Mutating a minibinder against an ABM domain-containing protein

The target is an ABM domain-containing protein: MSTTTPVAVVVRVEIEQARIPTFLEVGLSVALELASQVMKIDVEGSRAEPGCLRFDLLRDSQTPNAFVFYEVYKDADAVAFHKEQPHYKSWADFKAQGGVLSQTAYKMDAIDFAV

The starting binder is: QNLKELVYELLSKYEGVIEILLKEFGISEDDLISLLAKPFHKYNPDVSEEDLKRIIRPVLKELMQ

Structure prediction before any mutation:
Amino acid sequence: MSTTTPVAVVVRVEIEQARIPTFLEVGLSVALELASQVMKIDVEGSRAEPGCLRFDLLRDSQTPNAFVFYEVYKDADAVAFHKEQPHYKSWADFKAQGGVLSQTAYKMDAIDFAV
Amino acid sequence: QNLKELVYELLSKYEGVIEILLKEFGISEDDLISLLAKPFHKYNPDVSEEDLKRIIRPVLKELMQ
Repeated sequence: MSTTTPVAVVVRVEIEQARIPTFLEVGLSVALELASQVMKIDVEGSRAEPGCLRFDLLRDSQTPNAFVFYEVYKDADAVAFHKEQPHYKSWADFKAQGGVLSQTAYKMDAIDFAV
Repeated sequence: QNLKELVYELLSKYEGVIEILLKEFGISEDDLISLLAKPFHKYNPDVSEEDLKRIIRPVLKELMQ
């Protein structure tokens, strides 16, 4: 019996901030609102994929421009399918235009997992 | 500080992202303006969101020509 272990991916993203000499906090809020819309569309599209078991968007409570995607797919083929979708490619376009300051992805094996 | 200039400076920095939202994601211009009014209102509470939309709309149209 092949044991297909779900693939979890944790993606930490820091959103680029506009720096304006007098209103840094307004610039951060504008950047976060725009990034939030792009990320919401990615979340909604990903949750509609047949191989996506979970796709959560989290925000770091102490670092307001930092977010985490918590993604669970049924297998590696489902991850590959995700990367071909329009909502993934639109996220990639957002990154290419400088919307993301940094991104780190951690691929995880499910050890004790409730889906 | 001149609020219209602040709006222009911030929106011009994110012109590419705004275009993606309008063009690829199909968000309506009105919905985008409403979404953008929120952060400006948070830091300019004496200016109503409707007045902020009146400032944002022409700036957005100029940037998206």

All structures here, and all judgments of whether a mutation helps, harms or preserves binding, are computed rather than measured.

1. Is the binder predicted to be worse after E24L, which replaces a first-helix glutamate whose contacts are uncertain? No, it binds about the same in the model. Neither version docks reliably, and the starting binder remains the parent sequence, the one on which new mutations are made.

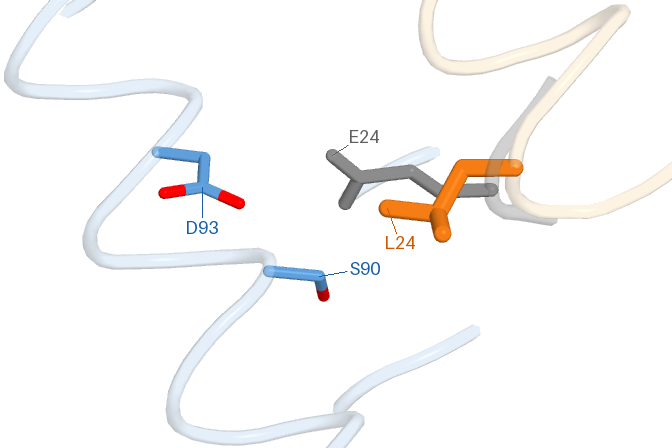
Binder mutation E24L with target S90 and D93, showing the old side chain in gray, the new in orange and target residues in blue. These views use one predicted model apiece and draw its polar contacts as dashes; the description keeps to bonds found in a majority of the models.

2. What happens to predicted affinity with L35F, at a second-helix leucine with no established partner? It holds steady. The larger, aromatic side chain leaves the binder's placement unresolved and is not kept.

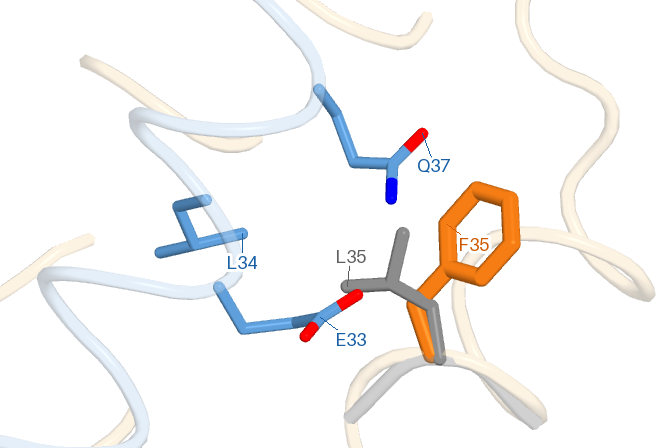
L35F with target E33, L34 and Q37.

3. Does P39T, replacing a second-helix proline of unknown contacts, strengthen the modelled hold on the target? No, it stays roughly where it was. Threonine restores the backbone NH that proline lacks, but no clear binding arrangement follows, and proline stays.

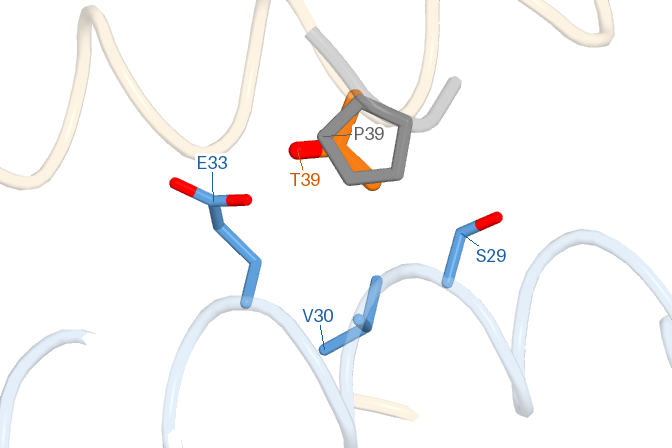
P39T with target S29, V30 and E33.

4. Is the binder expected to be worse after L6F, at a first-helix leucine that cannot be placed against the target? No, predicted binding is similar. The added ring does not settle the docking, so the parent sequence is unchanged.

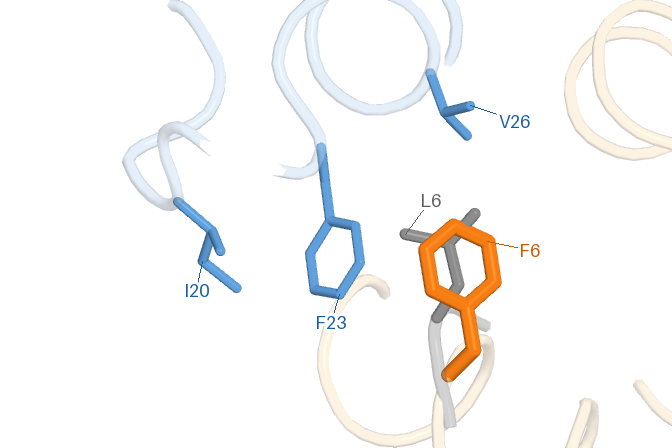
L6F with target I20, F23 and V26.

5. What happens to computed affinity when K13I replaces a first-helix lysine with undefined partners? It hardly moves. Trading a positive charge for a branched hydrocarbon yields no dependable interface, and lysine is retained.

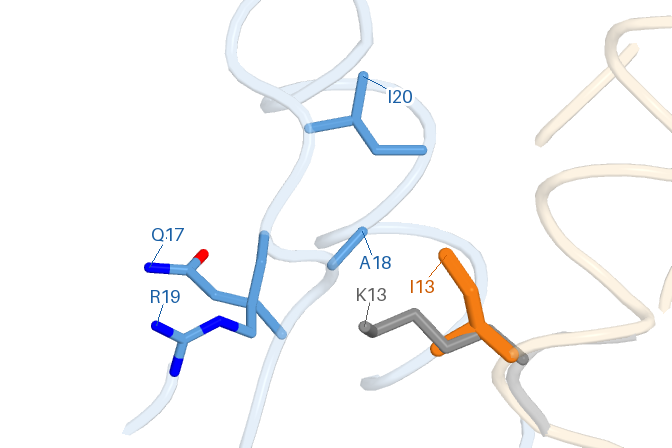
K13I with target Q17, A18, R19 and I20.

6. Does L36N, at a second-helix leucine with no assignable contacts, strengthen predicted binding? No, it gets weaker, and the mutation is dropped. Neither complex is reliable enough to explain why, although asparagine is more polar than leucine and generally less suited to a helix.

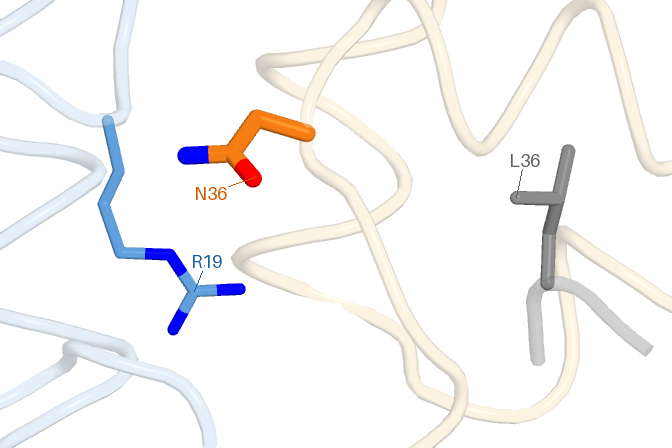
L36N with target R19, the old binder overlaid on the new pose.

7. Is the binder predicted to be worse after L21F, at a first-helix leucine whose target neighbors are unclear? No, it fares about the same. Extra hydrophobic bulk leaves the docking in doubt, and leucine stays.

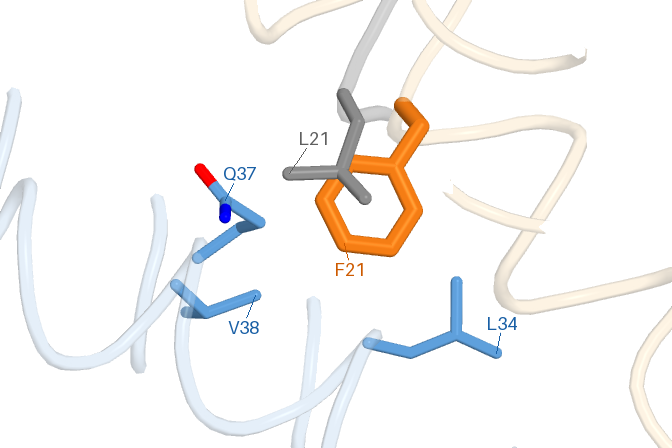
L21F with target L34, Q37 and V38.

8. What happens to modelled affinity with E24Q, at the binder glutamate whose partners are unresolved? It holds steady. Glutamine removes the charge while keeping much the same shape, but brings no trustworthy contacts and is not adopted.

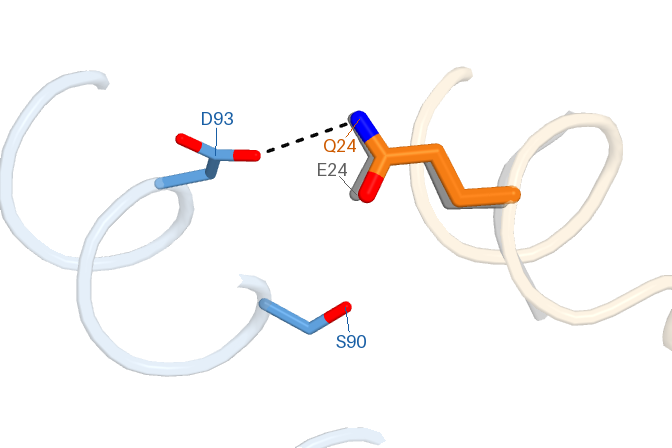
E24Q with target S90 and D93.

9. Does E24D, shortening that same unplaced glutamate, strengthen predicted binding? No, it is essentially unchanged. Drawing the negative charge closer to the backbone defines no interface, and the parent sequence stands.

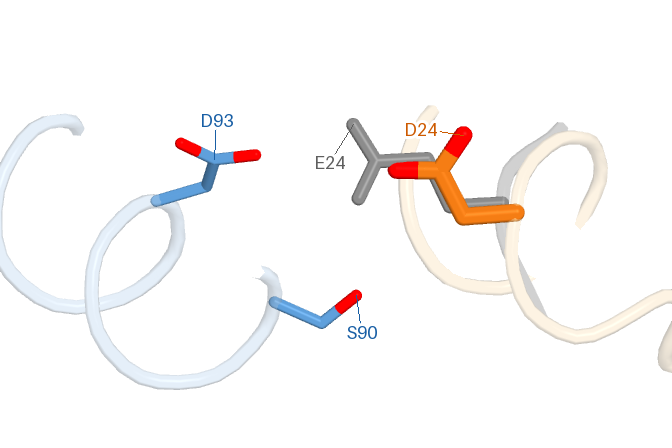
E24D with target S90 and D93.

10. Is the binder expected to be worse after F25Y, at a first-helix phenylalanine of uncertain contacts? No, computed binding is comparable. The complex remains ambiguous with a hydroxyl on the ring, and the candidate is set aside.

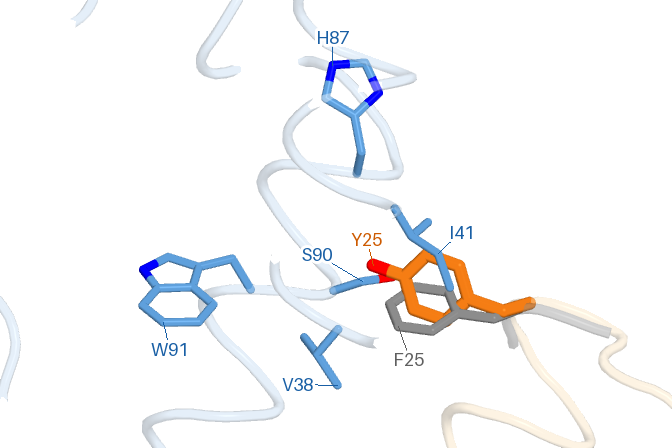
F25Y with target V38, I41, H87, S90 and W91.

11. What happens to predicted affinity when E24F puts an aromatic ring in place of the binder glutamate with no known partners? It stays level, with docking unresolved, and glutamate is kept. None of the replacements tried here seems sufficient to anchor this parent sequence.

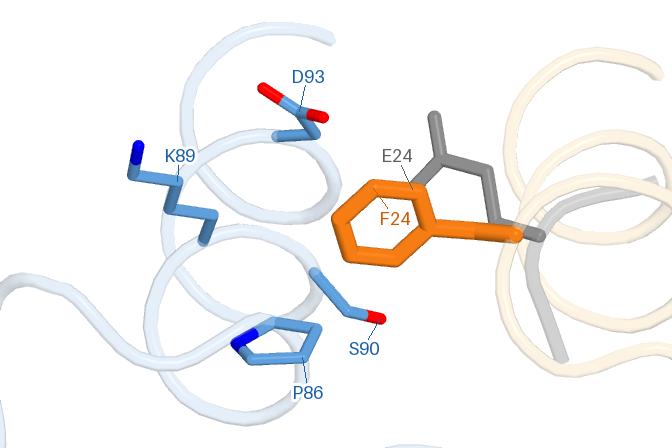
E24F with target P86, K89, S90 and D93.

12. Does Y43H, at a second-helix tyrosine with undetermined contacts, strengthen the modelled hold on the target? Yes, and this candidate becomes the parent sequence. The binder now docks in a definite position, with H43 resting against target E25 and V26 and hydrogen bonding to target S29 and the backbone of E25. Histidine's compact ring can both donate and accept hydrogen bonds, and it probably fits these polar partners better than the longer tyrosine does.

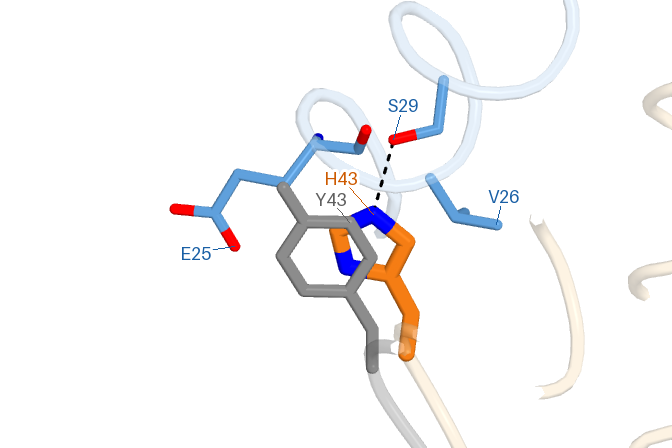
Y43H with target E25, V26 and S29.

13. Is the binder predicted to be worse after L6M, which replaces a first-helix leucine lying against target F23? No, it binds better in the model, and M6 is carried forward. Methionine touches the same F23, so no new partner accounts for the gain. Its flexible, sulfur-containing chain may settle more closely on the aromatic ring. The neutral result for L6F comes from a binder without reliable docking, so it is not a direct comparison.

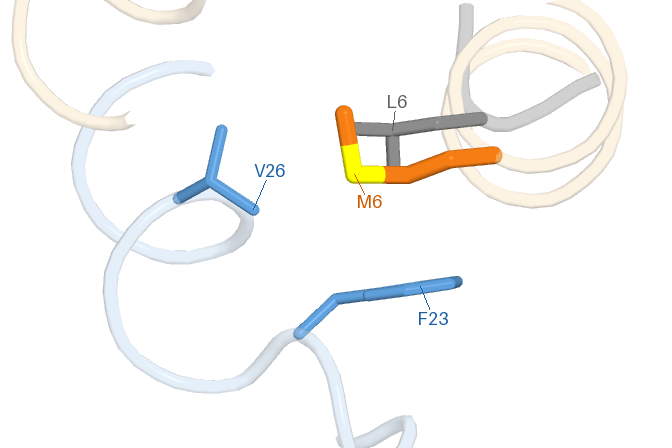
L6M with target F23 and V26.

14. What happens to predicted affinity with L11Y, L21F and E24Q together in the first helix, where L11 grazes target V30, L21 contacts target L34, and E24 presses against the similarly charged target D93? It falls sharply, and all three are discarded. The binder loses its defined placement. Larger rings at positions 11 and 21 might crowd the fold or the interface, outweighing any relief of charge repulsion, but no single mutation can be blamed. The earlier neutral results for L21F and E24Q offer little reassurance, since that parent sequence has no clear interface to lose.

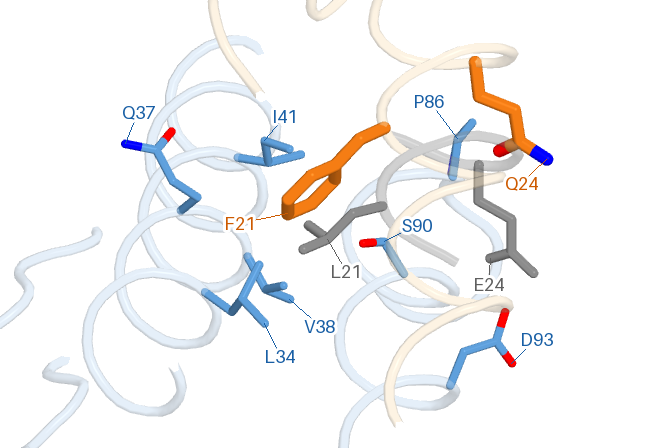
L21F and E24Q with target residues including L34, Q37, V38, S90 and D93.

15. Does P39V strengthen computed binding, given that this second-helix proline sits against target S29, V30 and E33? No, it gets weaker, and the parent sequence stands. Valine meets the same residues, but contacts shift elsewhere: binder L21 gains target Q37, while binder K13 loses target A18 and binder L36 loses target L34. Replacing proline may alter how the helix lies, at a net cost with this particular set of neighboring side chains.

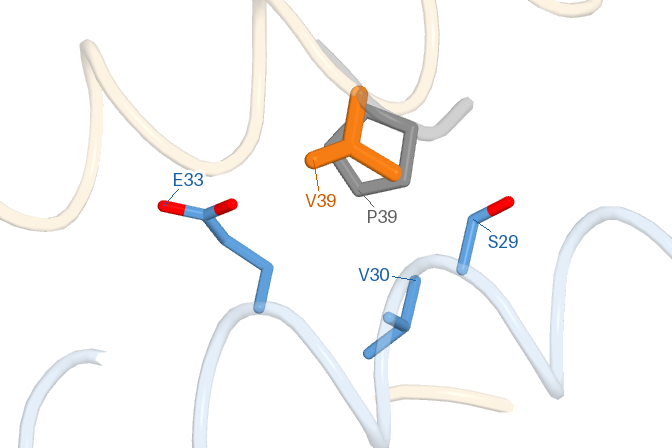
P39V with target S29, V30 and E33.

16. Is the binder expected to be worse after L10V, at a first-helix leucine nestled among target I20, V26 and G27? Yes, predicted binding is worse, so leucine stays. Valine keeps target I20 and G27, loses V26 and picks up F23 and V30, while binder M6 now reaches V26. Touching more residues need not mean fitting better. Valine is shorter and branches next to the backbone, so it may fill this hydrophobic patch less well and favor the helix less.

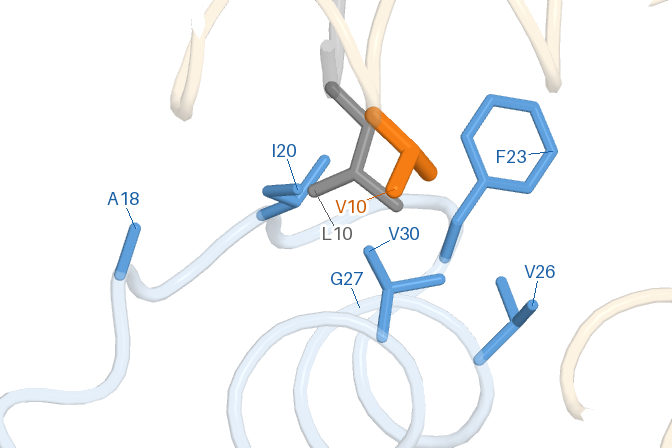
L10V with target A18, I20, F23, V26, G27 and V30.

17. What happens to modelled affinity when F25M replaces the first-helix ring that leans on target V38, I41 and S90? It rises, and M25 joins the parent sequence. Methionine keeps all those partners. Elsewhere, binder L21 trades target L34 for Q37, binder V17 also leaves L34, and binder E9 leaves target I20. These shifts do not obviously explain the gain, but a flexible chain may follow this surface better than the rigid ring of phenylalanine or tyrosine.

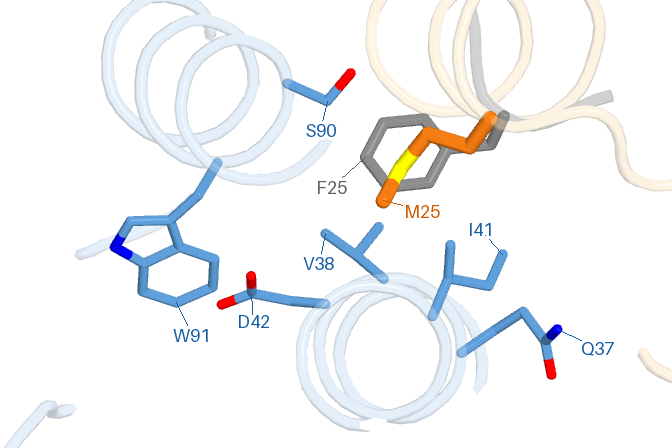
F25M with target residues including Q37, V38, I41 and S90.

18. Does combining E9I, L10I and L36Y strengthen predicted binding, when first-helix E9 touches target F23, its neighbor L10 covers target I20, F23, V26 and G27, and second-helix L36 meets target L34? No, it becomes much weaker, and none is kept. No dependable complex remains to show why. Isoleucine at position 10 branches near the backbone, as valine does, and tyrosine at 36 may be too bulky, but neither effect can be separated from the loss of charge at 9.

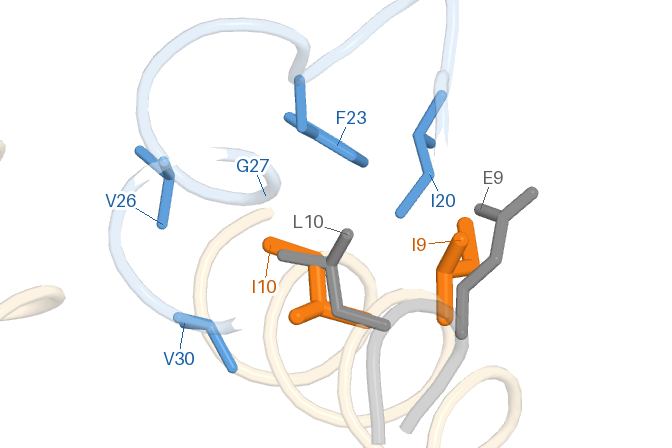
L10I and E9I with target I20, F23, V26, G27 and V30.

19. Is the binder predicted to be worse after V17T, L35I and P39V, where first-helix V17 touches target F94, second-helix L35 touches target E33 and Q37, and P39 touches target S29, V30 and E33? No, it binds far better in the model, and all three are kept. T17 retains target F94, reaches L34 and hydrogen bonds to Q97, while I35 and V39 keep their predecessors' partners. Binder I20 gains target F94, binder H43 adds packing against target S29, and binder I27 loses target Q37. Threonine plausibly helps by offering a hydroxyl in a valine-like shape, though no candidate isolates it. P39V is unfavorable alone, so either its effect depends on its surroundings or the other mutations outweigh it.

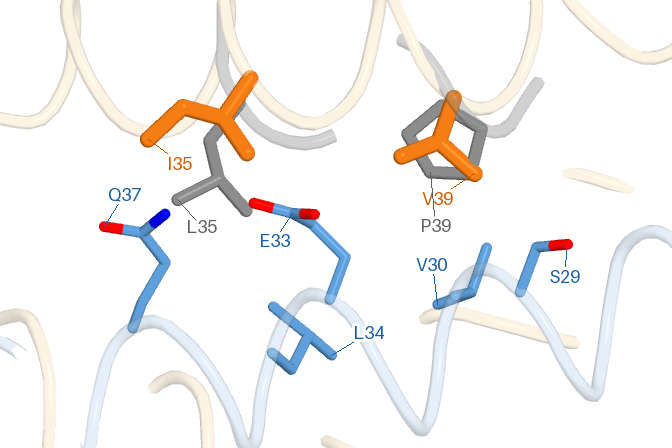
P39V and L35I with target S29, V30, E33, L34 and Q37.

This last candidate is the best overall, carrying L6M, V17T, F25M, L35I, P39V and Y43H, and is predicted to bind far better than the starting binder. Its sequence is: QNLKEMVYELLSKYEGTIEILLKEMGISEDDLISILAKVFHKHNPDVSEEDLKRIIRPVLKELMQ

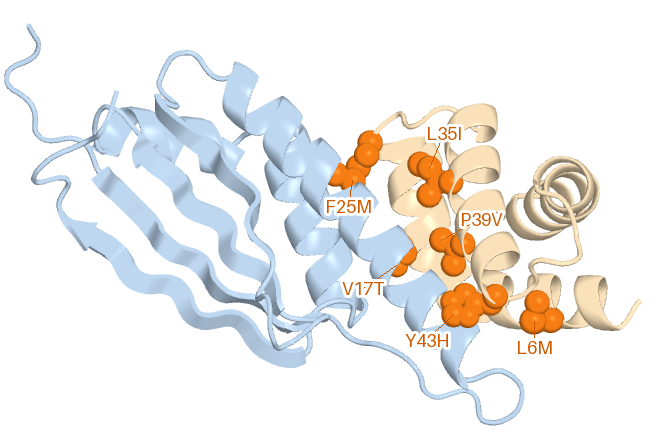
The final complex, with the target pale blue, the binder pale orange and side chains that differ from the start as orange spheres.

What does this target want from a binder? The predictions favor two helices presenting a largely hydrophobic face, supported by well-placed hydrogen bonds. On the first helix, they favor flexible methionine at 6 against target F23 and at 25 against target V38 and I41, with leucine at 10 over target F23, V26 and G27. Binder I18 and L36 cover target L34, L21 meets target Q37 and V38, and F40 lies on target V26 and V30.

Among polar contacts, the best supported is binder H43 bonding to target S29. Binder Y14 also bonds to target E16 and the A18 backbone, and E24 bonds to target S90 despite the nearby negative charge of D93. A small hydroxyl-bearing residue at 17 reaches target Q97 and is favored in combination with I35 and V39.

The predictions argue against valine at binder position 10, asparagine at 36 and P39V on its own. They also suggest caution with new aromatic bulk at 11, 21 and 36, although that evidence comes only from combined mutations.